# Nanobody substitutions against a bacterial DUF3892 domain-containing protein

The target, a DUF3892 domain-containing protein: MANERRVDCVITSGQTEAHQRILAIGGEYQGSRWQDTQQEAIANIETGRKSYYVKEPGGPRVEVVVGSRNGKKYLKTENDGEQPNNLLSLRECR

The starting nanobody, numbered sequentially along its chain: DVQLVESGGGLVQPGGSLRLSCAASESIFKKYALAWYRQGPGEQRELVAVISRRGSTAYADSVKGRFTISRDNAKNMVYLLMSNLRPEDTAVYYCNRDEFAPWGQGTQVTVSS

Folding the sequences together gives this model.
């Protein structure tokens, strides 16, 4: 059984290639802030320990998924092309 | 061209503490999130901690609660305060803006009795 986490923020690298842009994601769970590195989030998704989603006010829920580019895994959302645009549109983690 | 310099490594006993330093050029420091990575013997390099330009942090699960990344904007420095060190923390530690930018020489941390 996966633990769900709503993602509300990102930490980005400044790179432009899809697989190089996300360093970490974050959100709030049960009143506390959490932040996971991209590597931990990928591991959580692939092992089923956690799942992640983006849900902006008034917008659709979209699941965070693991993409692959040039043999490198990275985070994006299910309705993205190669660029993780739904994640990149989130605010920087505070 | 390497614009980040790591220092502060050394030999420390299990349970001990050590603070690593990363000197960054002003341009790198102002423009990018900065991170610490490590590579243990025979292992792949892994992200340990990241700090955004605004000070937000994320940590690998293996170091949460023991390591603290911080930044000093006046000195263009990033630090990694490592507490309650374990033998498995033994590695060369690197500071970088991401895994794709050029790597420095790193600084060796050895946790051994």
């Amino acid at each position: 059984m996966a633990n769900e986490r709503r993602v509300d923020c990102v930490i980005t690298s400044g790179q432009t290639e899809a697989h190089q842009r996300i360093l970490a994601i974050g959100g709030e769970y049960q009143g506390s802030r959490w932040q996971d590195t991209q590597q931990e989030a990928i591991a959580n998704i692939e092992t089923g320990r956690k799942s992640y989603y983006v849900k902006e006010p008034g917008g659709p829920r979209v699941e965070v998924v693991v993409g692959s580019r040039n043999g490198k895994k990275y985070l994006k959302t299910e309705n993205d092309g190669e660029q993780p645009n739904n994640l990149l549109s989130l605010r920087e983690c505070r | 061209d390497v614009q980040l310099v790591e220092s502060g490594g050394g030999l420390v006993q299990p349970g001990g503490s050590l603070r690593l330093s990363c000197a960054a050029s002003e341009s790198i420091f102002k423009k990018y999130a900065l991170a610490w990575y490590r590579q243990g013997p025979g292992e792949q390099r892994e992200l340990v901690a990241v700090i955004s330009r605004r000070g937000s942090t994320a940590y690998a699960d293996s170091v949460k609660g023991r390591f603290t990344i911080s930044r000093d904007n006046a000195k263009n420095m990033v630090y990694l305060l490592m507490s309650n060190l374990r033998p498995e923390d033994t590695a060369v530690y690197y500071c970088n803006r991401d895994e794709f930018a050029p790597w420095g020489q790193g600084t060796q941390v050895t946790v051994s009795s």

All structures and binding effects here are computed, and confirming them would take experiments.

## p.Tyr59Ser

The first mutant shrinks nanobody Tyr59, a CDR2 residue that only grazes target Thr37. It comes out behind the starting design in the prediction, so that design remains the parent.

Ser59 brushes target Thr37 and Glu40, but the larger changes lie elsewhere. The nanobody gains contacts with target Ser13, Gln15 and Gln39, while its Val50 and Ser52 lose target Ile11 and its Ala58 loses target Gln35. The tyrosine may help hold CDR2 in position.

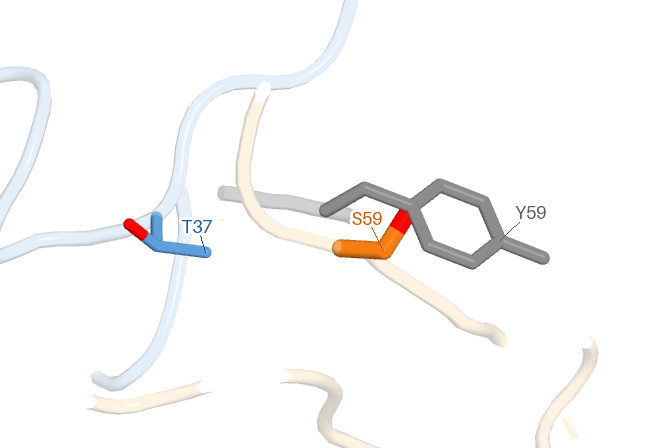
The p.Tyr59Ser substitution beside target Thr37, with the old side chain gray, the new one orange and target residues blue. Each close-up shows one of several predicted models, with close polar atoms joined by dashes; the text goes by what most predictions agree on, which may be fewer bonds.

## p.Phe100Ile

In CDR3, Phe100 rests against target His19 and Gln20. Replacing it with isoleucine is expected to reduce affinity, and the phenylalanine stays.

Ile100 keeps Gln20 but loses His19. Nanobody Tyr32 and Ala33 pick up target Gln15 and Ser13, while CDR2 gives up packing with target Ile11 and Arg94. A flat aromatic ring probably covers this patch better than a shorter, branched side chain.

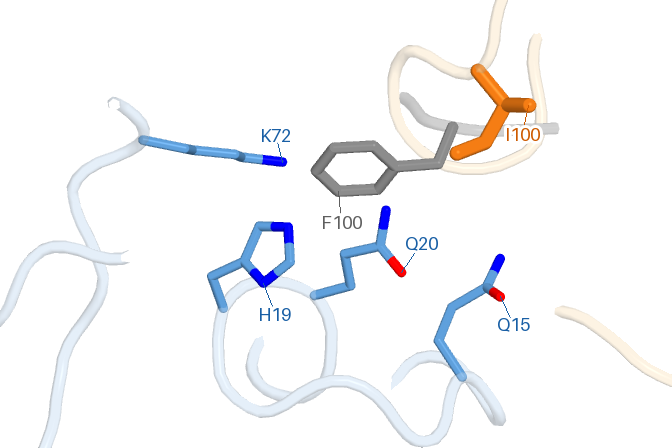
The p.Phe100Ile substitution with target Gln15, His19, Gln20 and Lys72.

## p.Thr57Ala

Thr57 in CDR2 makes a backbone hydrogen bond with target Gln35. With alanine here, the mutant comes out ahead in the prediction and becomes the parent.

Ala57 has only a faint contact with Gln35, but nanobody Ser52 now hydrogen-bonds to the backbone of target Cys93. The benefit seems indirect: trimming the branched threonine may let the loop settle against the target's C-terminal segment.

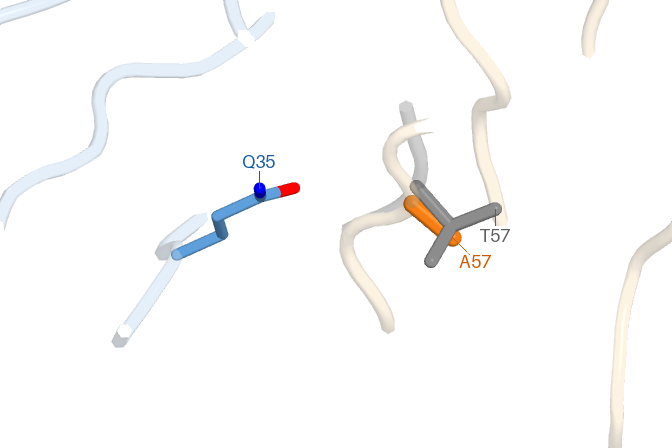
The p.Thr57Ala substitution next to target Gln35.

## p.Ala58Phe

The neighboring Ala58 lies against Gln35 and Thr37 on a target strand. Phenylalanine in its place puts the mutant far behind in the prediction, and the parent is kept.

The complex cannot be modelled with confidence, so there are no new contacts to trust. My inference is that a methyl group already fills the available space and a ring would push the partners apart.

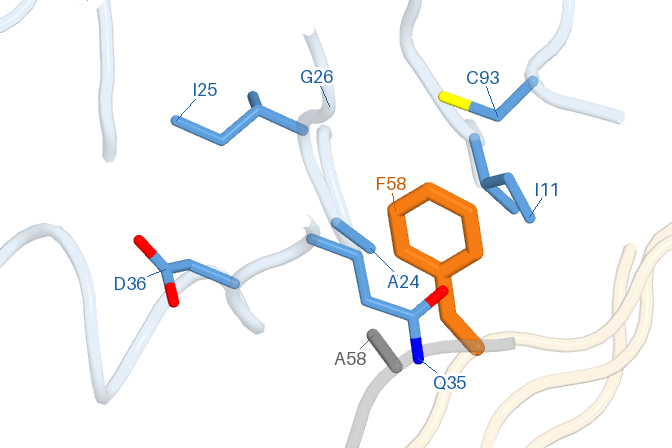
The p.Ala58Phe substitution among target residues including Ile11, Ala24, Gln35 and Asp36.

## p.Ser52Glu

Ser52 in CDR2 touches target Ile11 and Glu92 and hydrogen-bonds to the Cys93 backbone. Glutamate here is expected to reduce affinity sharply, so it is not carried forward.

No reliable binding arrangement emerges. Glutamate lacks the serine hydroxyl and would bring negative charge near target Glu92, although its extra length alone could be too much for so close a fit.

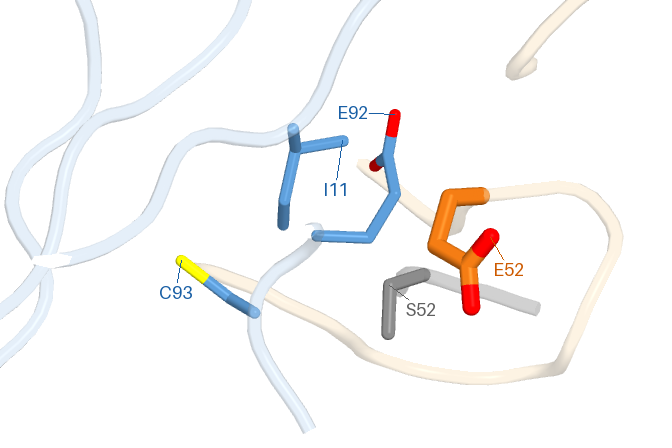
The p.Ser52Glu substitution with target Ile11, Glu92 and Cys93.

## p.Ser52Arg

This mutant puts a positive charge on the same position, where serine sits by target Ile11, Glu92 and Cys93. It too falls far behind the parent in the prediction and is set aside.

Its placement on the target is again uncertain. Arginine might in principle pair with Glu92, but since both charges fare badly, the likelier explanation is limited room, together with loss of the serine's short hydrogen bond.

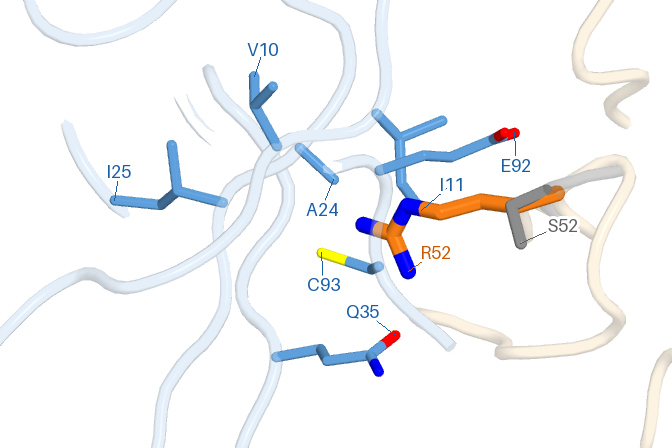
The p.Ser52Arg mutant laid onto the parent's pose, with target residues including Ile11, Ala24, Glu92 and Cys93.

## p.Arg53Gly

In the parent, CDR2 residue Arg53 engages target Glu92 through a salt bridge and a backbone hydrogen bond. A large loss of affinity is predicted on changing it to glycine, and arginine is retained.

The model finds no dependable way to dock this mutant. Glycine cannot form the salt bridge, and its flexibility may also loosen the backbone that holds Glu92. This substitution cannot separate the two effects.

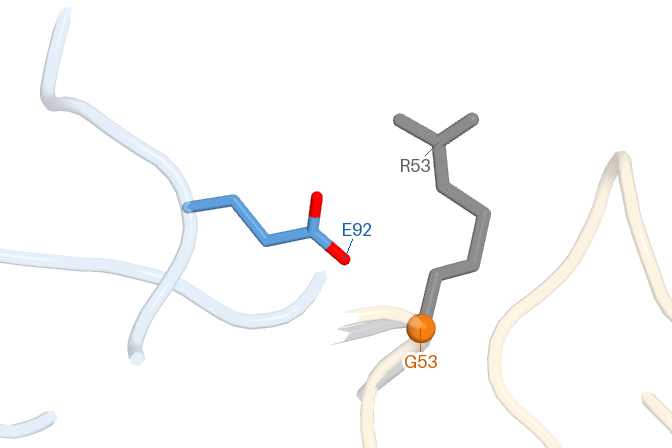
The p.Arg53Gly mutant superimposed on the parent's pose near target Glu92.

## p.Tyr32Asp

Over in CDR1, Tyr32 leans against Gly14 in a target loop. The aspartate mutant comes out behind in the prediction, leaving the parent unchanged.

Asp32 does form a hydrogen bond to the Gly14 backbone, but the ring's packing is gone. Glycine exposes a stretch of main chain that an aromatic face can cover well. The new bond probably does not repay that loss and the cost of drawing a carboxylate partly out of water.

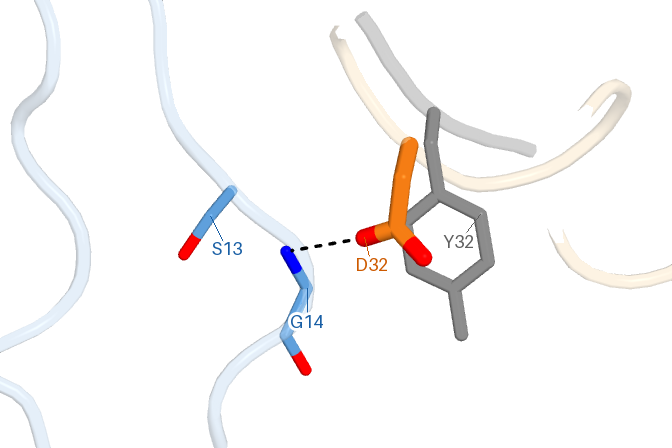
The p.Tyr32Asp substitution beside target Ser13 and Gly14.

## p.Ala33Pro

Ala33, also in CDR1, only just reaches target Ile11, Thr12 and Leu23. Proline is expected to enhance affinity, and this mutant takes over as the parent, with Ala57 still in place.

Pro33 makes real contact with Ile11 and Leu23, nonpolar residues on the target's strands. Its compact ring plausibly fills a gap that alanine leaves open, and restricting the backbone may also help preorganize CDR1.

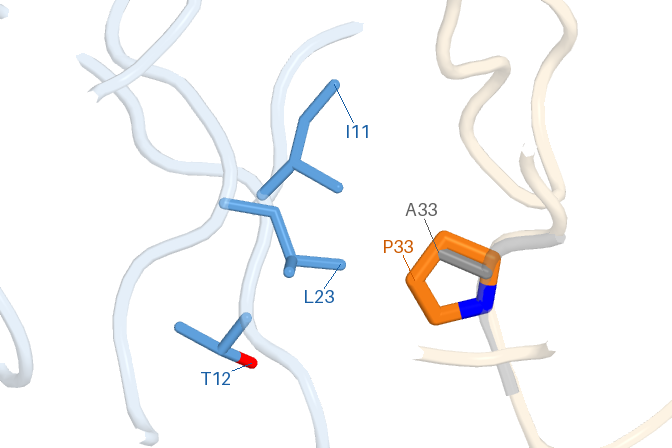
The p.Ala33Pro substitution with target Ile11, Thr12 and Leu23.

## p.Asp98Thr

Asp98 in CDR3 contacts target Ser13 and Gln15, hydrogen-bonding to the latter. With threonine, the prediction puts the mutant well behind the parent, a large setback that leaves aspartate in place.

Thr98 lies against target Leu23 instead. The disruption extends to CDR2, where Val50 loses target Ile11 and Arg53 loses both its salt bridge and its backbone bond to target Glu92. The aspartate's hold on the polar loop seems to help orient the whole nanobody.

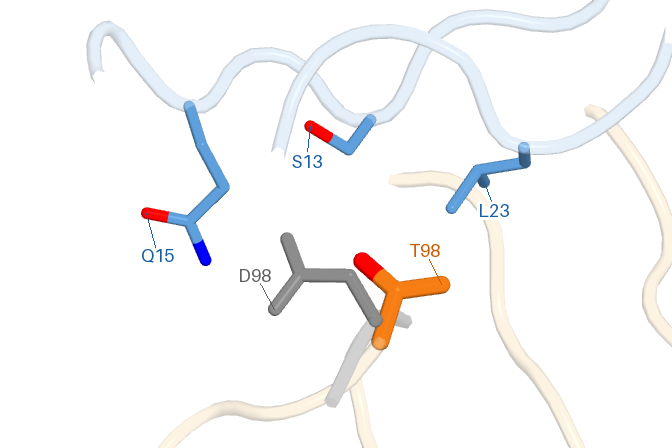
The p.Asp98Thr substitution with target Ser13, Gln15 and Leu23.

## p.Ser52Tyr

Tyrosine is tried next at Ser52, which still touches target Ile11 and Glu92 and bonds to the Cys93 backbone. Predicted affinity drops steeply, and the parent keeps its serine.

No convincing complex is obtained. Tyrosine offers a hydroxyl, but much farther from the main chain. Acidic, basic and neutral replacements now share an outcome, and all are larger than serine, which points to size as the common problem.

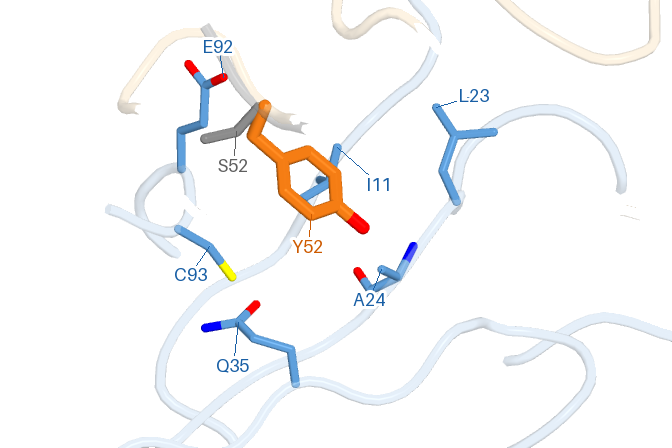
The p.Ser52Tyr mutant overlaid on the parent's pose, with target residues including Ile11, Leu23, Glu92 and Cys93.

## p.Tyr59Asn

In the current parent, Tyr59 skims target Thr37 and Glu40. Exchanging it for asparagine is expected to reduce affinity, so the substitution is dropped.

Asn59 stays in marginal contact with Thr37, while neighboring Ala58 loses its packing against that target residue. As with serine, a smaller polar side chain here disturbs other CDR2 contacts. That suggests a supporting role for tyrosine, since its own contacts explain little.

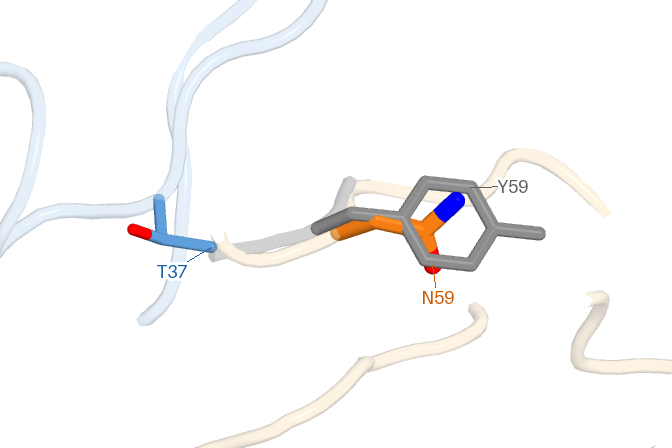
The p.Tyr59Asn substitution near target Thr37.

## p.Ser56Gly

Ser56 in CDR2 sits against Cys93 and Arg94 at the target's C terminus. Removing its side chain brings the mutant out far ahead in the prediction, and it becomes the new parent.

Gly56 forms a main-chain-to-main-chain hydrogen bond with target Cys93. Glycine allows a closer approach and backbone angles that serine disfavors, and either could let the loop align for this bond. That apparently outweighs the packing the serine provides.

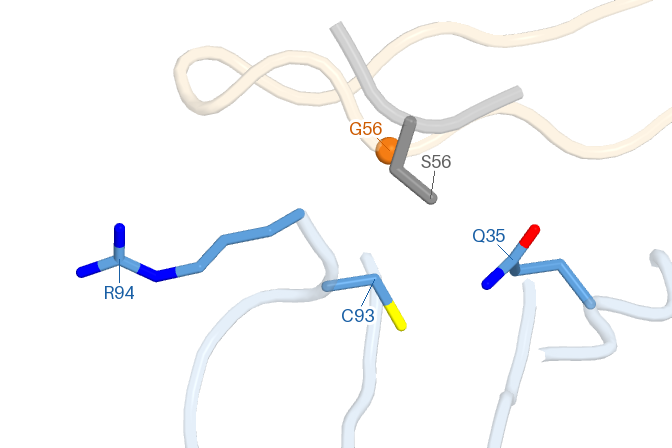
The p.Ser56Gly substitution with target Gln35, Cys93 and Arg94.

## p.Phe100Tyr

This substitution adds a hydroxyl to Phe100, which now lies against target Gln15 and Gln20. The mutant comes out about level with the parent in the prediction, and phenylalanine is kept.

Tyr100 touches the same glutamines, and the hydroxyl gains no hydrogen bond to the target. Taken with the isoleucine result, this suggests that the ring is the useful feature.

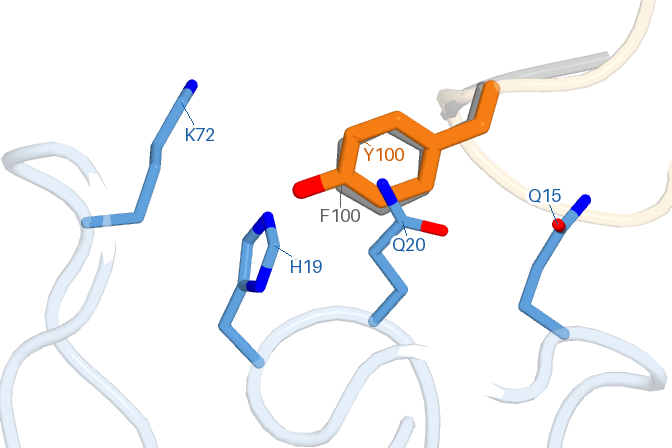
The p.Phe100Tyr substitution with target Gln15, His19, Gln20 and Lys72.

## p.Val50Trp

Val50, at the start of CDR2, meets the hydrophobic side chains of target Ile11 and Leu23. Tryptophan is expected to reduce affinity greatly, and the parent stands.

The modelled complex is too uncertain to read contacts from. Although tryptophan suits a nonpolar patch chemically, valine probably fills this space already, leaving an indole nowhere to go without displacing the surrounding loops.

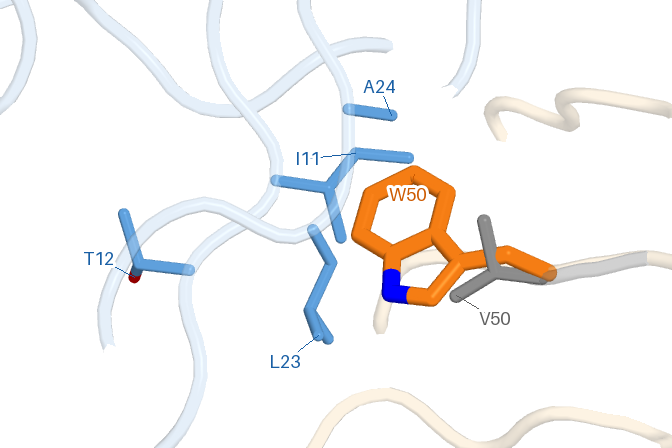
The p.Val50Trp mutant placed on the parent's pose, with target Ile11, Thr12, Leu23 and Ala24.

## p.Tyr32Phe

Here the hydroxyl is removed from Tyr32, the CDR1 residue covering target Gly14. Expected affinity is essentially unchanged, and tyrosine stays in the parent.

Phe32 preserves the Gly14 contact, and nanobody Arg53 gains some packing with target Glu92 without evident benefit. Since aspartate does worse and phenylalanine does about as well, the aromatic face appears to matter more than the hydroxyl.

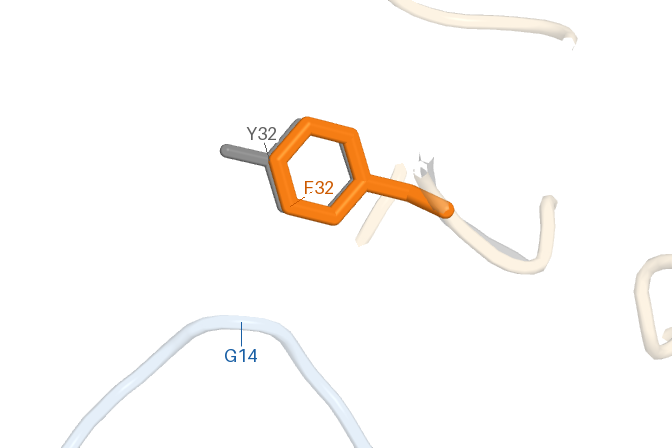
The p.Tyr32Phe substitution against target Gly14.

## p.Pro33Arg

Pro33 in CDR1 now nestles against target Ile11, Thr12 and Leu23. The arginine mutant comes out far behind in the prediction and is not adopted.

It has no well-supported position on the target. A long, charged side chain is probably hard to accommodate on this largely nonpolar patch, and any backbone restraint from proline is lost. The site seems to welcome the modest step up from alanine to proline, but not this much bulk and charge.

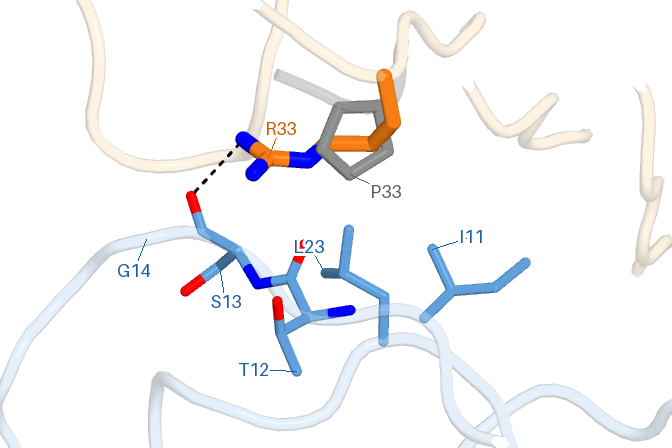
The p.Pro33Arg substitution with target Ile11, Thr12, Ser13, Gly14 and Leu23.

## The resulting nanobody

The best design carries p.Thr57Ala, p.Ala33Pro and p.Ser56Gly. It comes out far ahead of the starting nanobody in the prediction, with a confidently modelled interface.

Its sequence is: DVQLVESGGGLVQPGGSLRLSCAASESIFKKYPLAWYRQGPGEQRELVAVISRRGGAAYADSVKGRFTISRDNAKNMVYLLMSNLRPEDTAVYYCNRDEFAPWGQGTQVTVSS

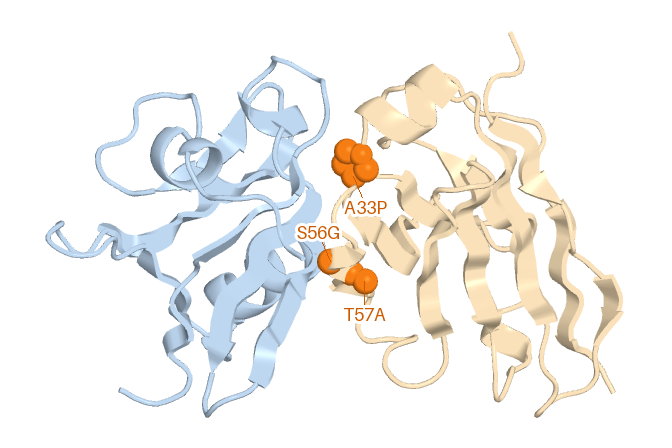
The whole final complex, with the target pale blue, the nanobody pale orange and side chains that differ from the start as orange spheres.

## What this target wants from a binder

The predictions favor compact nonpolar side chains over target Ile11 and Leu23, supplied by nanobody Pro33 and Val50. Along the target's C terminus they favor a close-fitting CDR2: Ser52 and Gly56 hydrogen-bond to the Cys93 backbone, and Arg53 forms a salt bridge with Glu92. Alanine is preferred to threonine at nanobody position 57, and small Ala58 suits the target strand from Gln35 to Thr37.

On the target's polar loop, the predictions favor nanobody Asp98 hydrogen-bonding to Gln15, with aromatic rings at position 32 over Gly14 and at position 100 against Gln15 and Gln20. Phenylalanine and tyrosine serve about equally at both. Nanobody Tyr59 is worth keeping despite its light contact.

The modelled interface also includes nanobody Leu47 against target Thr37, and salt bridges from nanobody Arg54 and Lys64 to target Glu92 and Asp36, respectively. Like charges sit close together where nanobody Asp61 meets target Glu40 and nanobody Arg54 meets target Arg94. None of these positions is varied here, so their importance is untested.

Above all, the predictions argue against bulky side chains at nanobody positions 33, 50, 52 and 58, and against giving up Arg53 or Asp98. The predicted gains come from small adjustments that appear to tighten the existing fit.